A nanobody against a helical face of a transcriptional regulator

A helical surface presents charged, polar and aromatic side chains close together. A binder has to cover the greasy parts without stranding the polar groups, which give up water when buried. That was the problem on this transcriptional regulator, where changes to a nanobody were tried in turn, each on the best design so far, called the parent sequence. Nothing here was measured: all structures and effects were predicted.

Target sequence: MEKSIARNISEARRIETWLHSQITEMGTTNVAKVAGVNKSTVSRWREKLVPNMSLLLAILLANREAGKGDMEA

Starting nanobody: QVQLVESGGGLVQAGDSLRLSCAASGLTISGYVMGWFRQAPGREREFVASILSDGYTLYGTDSVKGRFAISRDNAKNTMYLQMNSLKPEDTAVYYCAAEKPSFLYPPIYYWGQGTQVTVSS

Computed backbone of the complex, before any changes:
């Protein structure tokens, strides 16, 4: 259980790193423009939304892989 | 040709500190997402820390976040991992990584050869 929790957190930080890198590459101003929000909203996303969604994605991806691993192709 | 070379590993006692270095050639680290990973025997390679091109940093777990600090020296083209209050569970091969430029997930990394850190109780 603790090993599985630690793996999910580790994967979440990898996803979070990737998402932050994509936001940096596009530019906060461009993200804000496309989304129809101000730049401060994008900054709040980086602080709260991105970490939370990265954890959720890590959990969901881990669950999907476990299901696939149970079955022979 | 990208090459990442780690150094600074070794055998230390619990509670000691170590600083790992990752010297890069073939890329300019300030333009890349750089990271540290570690792998203990019989375990999966695990994310330790990253530093983005804009200087933003992330850490793998709360235990690491309070004890480890990632940094870089752009003039020396070198990334560091300062590891404080080391514990036996930190024993692993530590790898330097650079994220290849790509919009695709999952990202692909350039990897170093690794440096061994061993923490005895």
């Amino acid at each position: 259980m603790e090993k599985s929790i630690a793996r999910n957190i580790s994967e979440a930080r990898r996803i979070e790193t990737w998402l932050h890198s994509q936001i940096t590459e596009m530019g906060t101003t461009n993200v804000a423009k496309v989304a129809g929000v101000n730049k401060s909203t994008v900054s709040r996303w980086r602080e709260k939304l991105v970490p939370n969604m990265s954890l959720l994605l890590a959990i969901l991806l881990a669950n999907r892989e476990a299901g696939k691993g149970d079955m022979e192709a | 040709q990208v090459q990442l070379v780690e150094s600074g590993g070794g055998l230390v006692q619990a509670g000691d500190s170590l600083r790992l270095s990752c010297a890069a050639s073939g890329l300019t680290i300030s333009g890349y997402v750089m990271g540290w990973f570690r792998q203990a025997p019989g375990r999966e390679r695990e994310f330790v820390a990253s530093i983005l091109s804009d200087g933003y940093t992330l850490y793998g777990t709360d235990s690491v976040k309070g004890r480890f600090a990632i940094s870089r020296d752009n003039a020396k083209n070198t990334m560091y991992l300062q590891m404080n209050s080391l514990k036996p569970e930190d024993t692993a091969v530590y790898y330097c990584a650079a994220e290849k430029p790509s919009f695709l997930y999952p990202p692909i990394y350039y990897w170093g050869q690794g440096t061994q850190v061993t923490v005895s109780s």

Residues are numbered sequentially along each chain, with no antibody numbering scheme, and those not marked as the target's belong to the nanobody. At the start, framework residues F37, E44 and F47 lay against the target between R7 and R14. The CDR2 loop met target E16, T17, H20, T24 and R46, while CDR3 gathered around target W18.

The first design combined Y56->F in CDR2 with F103->Q and Y105->A in CDR3. Y56 had rested on target H20, F103 had grazed target W18 and Q22, and Y105 had hydrogen-bonded to target E11 while lying against I15 and W18. The design ranked worse and could not be placed reliably on the target. Removing two rings and a hydroxyl together left the cause unresolved.

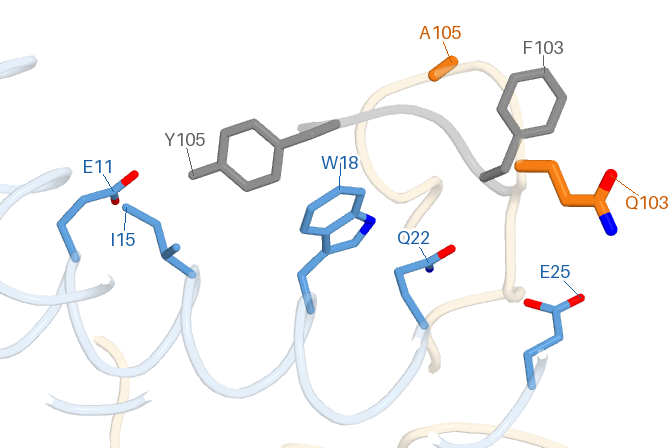
Y105->A and F103->Q overlaid on the parent pose near target E11, I15, W18 and Q22, with old side chains gray, new ones orange and target residues blue. Only one of the repeated predictions is pictured each time, with dashes for its possible hydrogen bonds; the discussion ignores those that don't recur across predictions.

L58->N changed a CDR2 leucine that sat against target E16 and H20. Predicted affinity fell, and no dependable pose emerged. Asparagine is shorter and polar, so it probably covered the glutamate's carbon stem and the histidine ring less well.

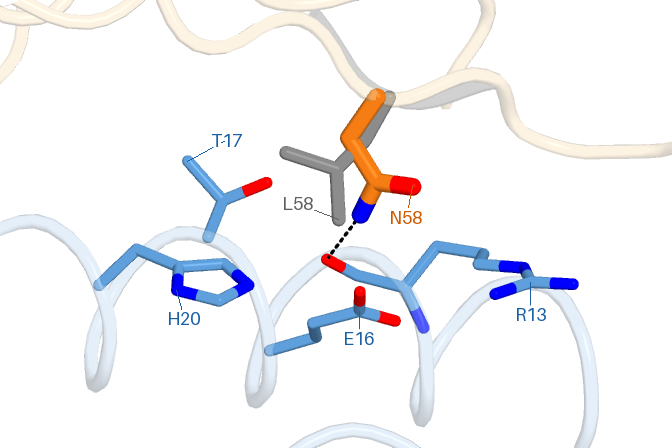
L58->N beside target R13, E16, T17 and H20.

L58->K altered the same leucine, together with Y59->T at a residue that only brushed target R13. This pair ranked worse, with an uncertain pose. Lysine might have paired with target E16, but no benefit showed. A preference for nonpolar character at 58 would fit both designs, though the threonine could have contributed.

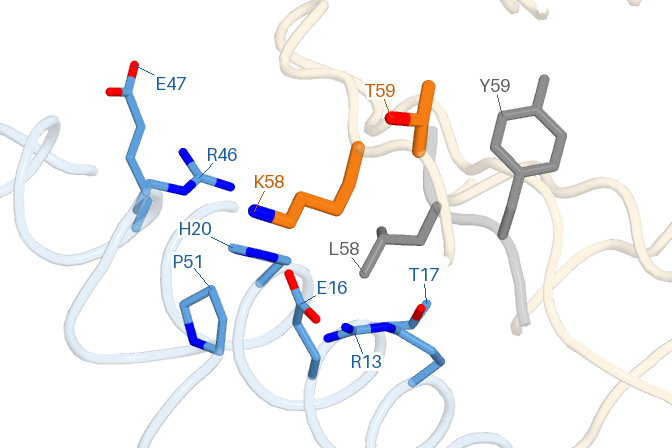
L58->K and Y59->T near target R13, E16, T17 and H20.

In CDR3, P107->D replaced a proline lying on target W18. The ranking was about the same, so the parent sequence stayed. The aspartate scarcely reached target R14, and the nanobody shifted. Y56 gained packing and a hydrogen bond to the backbone at target R46, while three framework contacts went: F37 with target R14, the E44 salt bridge to target R7, and the F47 backbone hydrogen bond to target S10. Gains and losses may have cancelled.

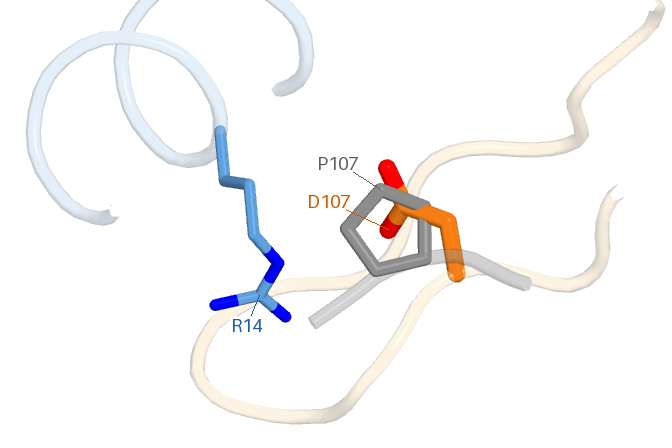
P107->D and target R14, with the parent overlaid on the new pose.

Y109->D put an aspartate farther along CDR3, where the tyrosine had only skimmed target R14. Predicted affinity hardly moved, and the change was not kept. D109 found no lasting partner. The pose shifted again, losing the same framework contacts and bringing V33 in CDR1 onto target T17, L52 onto target S21 and Y56 onto target R46.

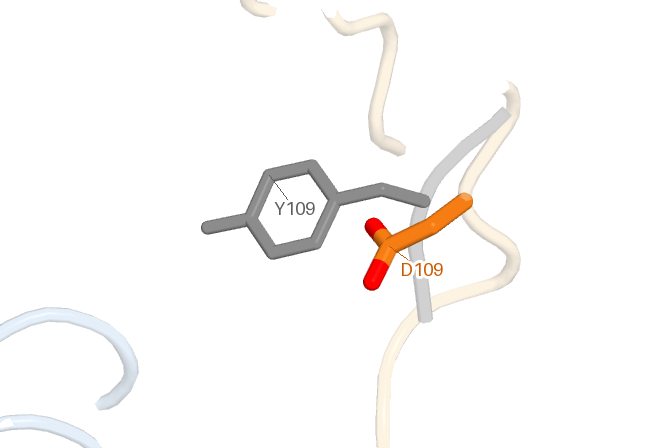
Y109->D, with the parent overlaid on the new pose and no target residue close enough to draw.

Y105->D replaced the tyrosine that engaged target E11, I15 and W18. The design ranked better and became the parent sequence. D105 made only glancing contact with target R14. The same framework contacts disappeared, while V33 met target T17, L52 met target S21 and Y56 hydrogen-bonded to the backbone of target R46. Similar shifts had just brought no benefit, so the contacts did not fully explain this gain. Still, a well-connected residue had proved replaceable once the whole binder could move.

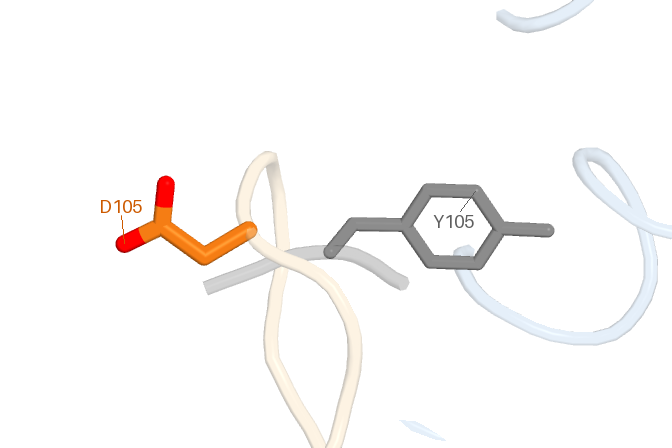
Y105->D, with the parent overlaid on the new pose and no target residue within drawing range.

In CDR2, L52->E placed a carboxylate where leucine lay against target H20 and S21. Predicted affinity fell sharply, and the model settled on no trustworthy pose. Burying a charge without a good partner was the likely cost.

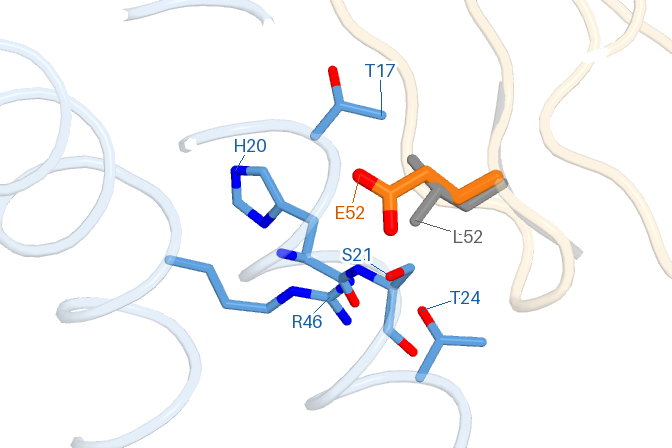
L52->E overlaid on the parent pose near target T17, H20, S21 and T24.

S53->G and Y56->W came together. S53 had been at the fringe of target T24, while Y56 lay on target H20 and R46 and hydrogen-bonded to the latter's backbone. Predicted affinity rose, and both changes were carried forward. G53 remained marginal. W56 lacked that hydrogen bond but spread across target H20, R46 and E47. A broad indole suits flat histidine and arginine groups, a plausible reason for the gain, although the glycine's share was not separated.

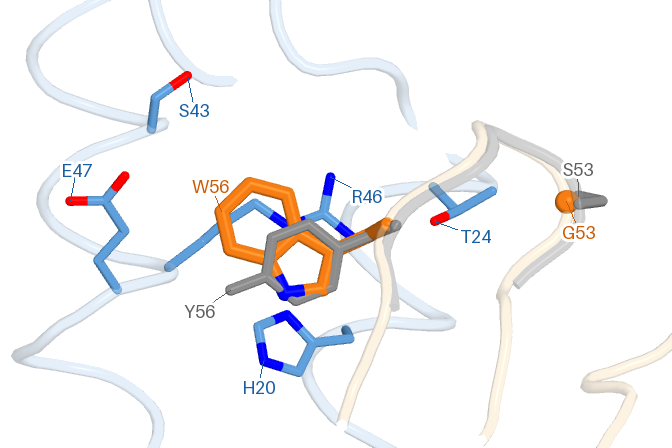
Y56->W and S53->G near target H20, T24, R46 and E47.

L52->N offered a neutral polar group in place of the leucine on target H20 and S21. It ranked worse. N52 hydrogen-bonded to target T24, and W56 gained a hydrogen bond to target H20, but the leucine's packing was gone. The new bonds apparently could not repay that loss.

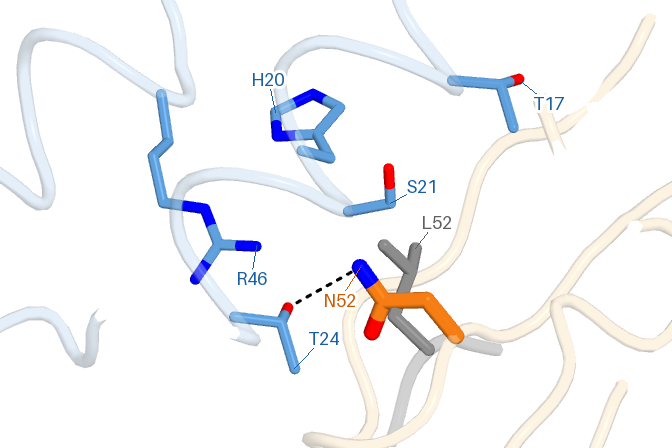
L52->N among target T17, H20, S21 and T24.

D54->Y replaced a CDR2 aspartate that lay against target T24, hydrogen-bonded to it and formed a salt bridge with target R46. The design ranked far worse and had no credible pose. Tyrosine probably failed to substitute because it is bulky and uncharged.

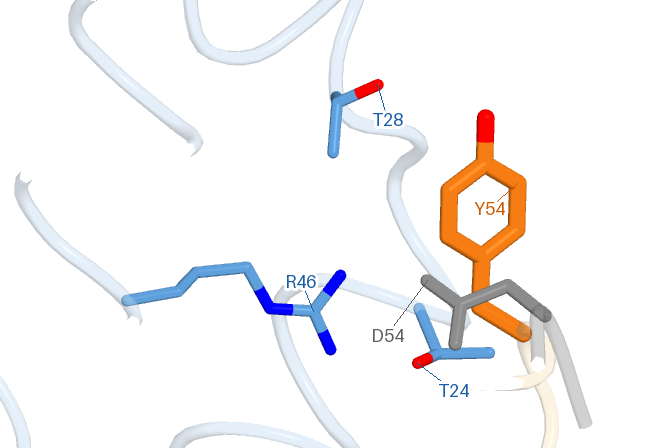
D54->Y overlaid on the parent pose near target T24, T28 and R46.

L52->F put a ring where the leucine met target H20 and S21. Predicted affinity rose, giving a new parent sequence. F52 kept both contacts and added target T17. These residues lie on neighboring helical turns, and a flat, nonpolar ring could plausibly span them better than leucine.

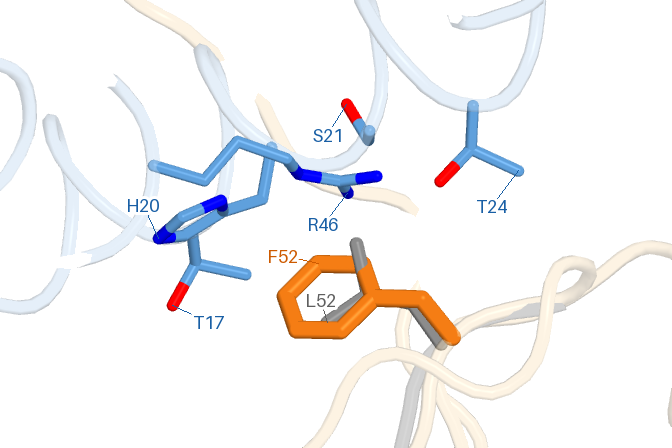
L52->F beside target T17, H20, S21 and T24.

S102->G trimmed a CDR3 residue that now made a backbone hydrogen bond with target R14. The ranking held steady, and the serine stayed. Glycine kept the bond, suggesting that the side chain contributed little.

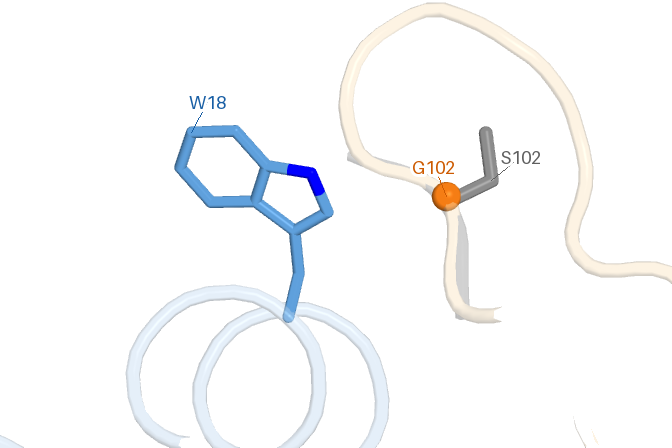
S102->G near target W18.

G53->F, D105->W and P107->I added bulk in two loops. G53 and D105 had only slight contact with target T24 and R14, respectively, while P107 rested on target R14. Predicted affinity fell steeply. F53 pressed on target T24 and W105 on target R14 and I15, but I107 had no stable contact, and the backbone hydrogen bonds from S102 and F103 to target R14 vanished. The loop may have been displaced, though no single change could be blamed.

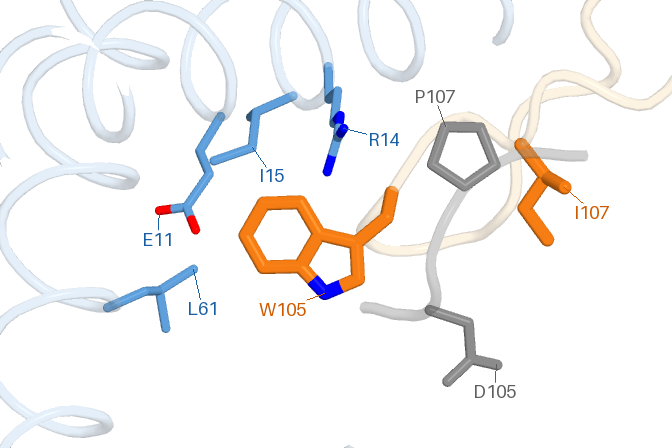
D105->W and P107->I near target E11, R14 and I15, with the parent overlaid on the new pose.

F52->I exchanged the ring spanning target T17, H20 and S21 for a branched aliphatic group. The result ranked far worse. I52 reached only target H20, and a new hydrogen bond from W56 to that histidine did not compensate. Shape and reach evidently mattered along with hydrophobicity.

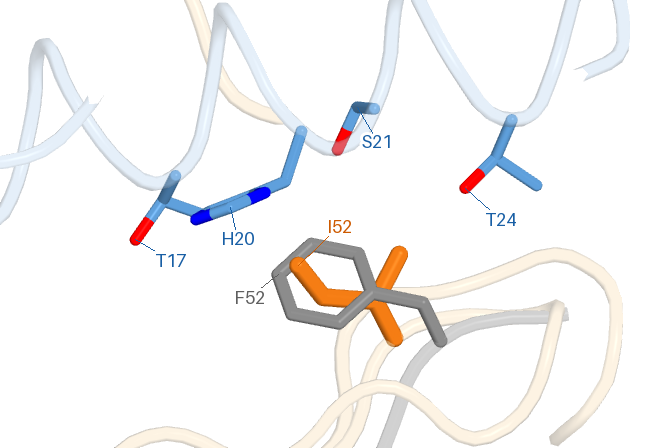
F52->I beside target T17, H20, S21 and T24.

D54->F changed the aspartate linking target T24 and R46. Predicted affinity fell a long way, with no reliable pose. As with tyrosine, lost polar pairing was a likely reason, although crowding by either ring was also possible.

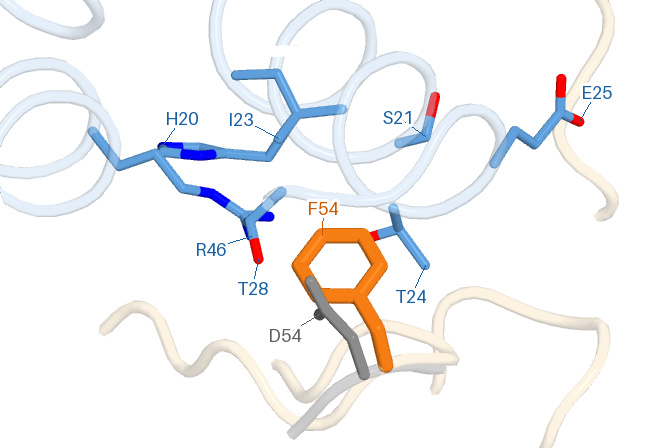
D54->F overlaid on the parent pose near target H20, T24, T28 and R46.

L58->M, S102->G and F103->L were made together. L58 lay on target E16 and H20. S102 and F103 made backbone hydrogen bonds with target R14, and F103 also rested on target I15 and W18. The combination ranked better and became the parent sequence. All those contacts survived, and W56 hydrogen-bonded to target H20, as it had in two poorer designs. Since S102->G alone had been neutral, a better fit of methionine or leucine seemed likely, but neither was isolated.

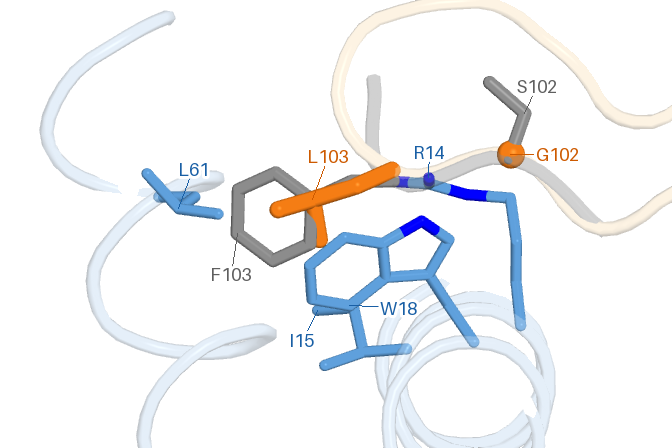
F103->L and S102->G near target R14, I15 and W18.

L104->I swapped isomers at a CDR3 position on the edge of target R14. Predicted affinity was essentially unchanged, and the leucine was retained. Isoleucine was just as peripheral, which probably explained the indifference.

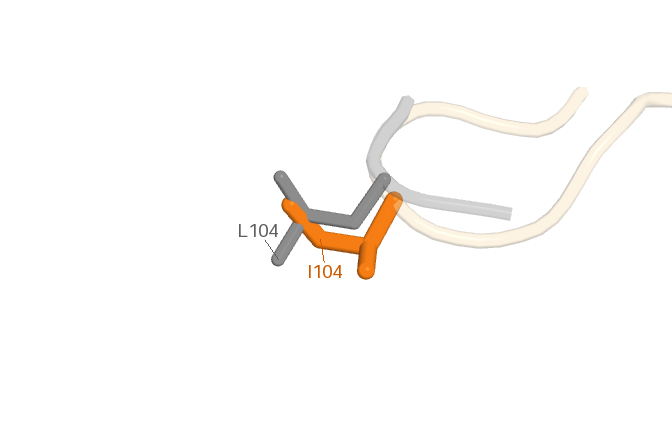
L104->I, with no target residue near enough to draw.

The best design carried L52->F, S53->G, Y56->W, L58->M, S102->G, F103->L and Y105->D. It ranked far better than the start, and its interface was predicted with confidence.

Final nanobody: QVQLVESGGGLVQAGDSLRLSCAASGLTISGYVMGWFRQAPGREREFVASIFGDGWTMYGTDSVKGRFAISRDNAKNTMYLQMNSLKPEDTAVYYCAAEKPGLLDPPIYYWGQGTQVTVSS

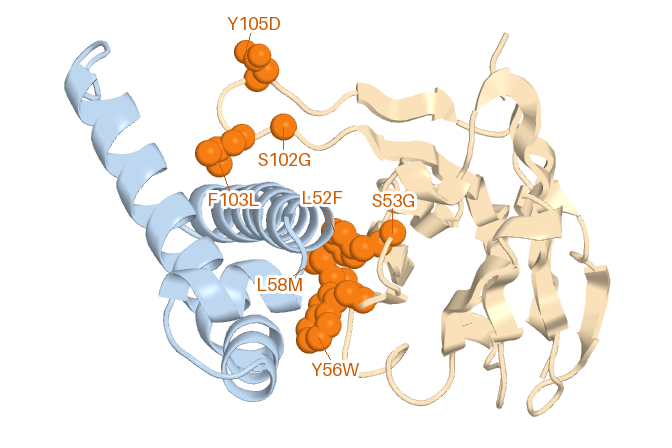
The final complex, with the target pale blue, the nanobody pale orange and side chains that differ from the start as orange spheres.

The predictions favored a CDR2 that surrounded target H20: phenylalanine at 52 across target T17, H20 and S21, tryptophan at 56 reaching target R46 and E47, and a nonpolar chain such as methionine at 58 over target E16. Aspartate at 54 supplied the polar link to target T24 and R46. In CDR3, they favored backbone hydrogen bonds from 102 and 103 to target R14, a hydrophobic side chain at 103 on target I15 and W18, and aspartate over tyrosine at 105. P101 covered target T17, W18 and S21, P107 lay on target R14, V33 on target T17, and F37 and F47 on target R13. The predictions argued against glutamate, asparagine or isoleucine at 52, aromatic rings at 54, polar groups at 58, and added bulk that came at the expense of the backbone bonds to target R14.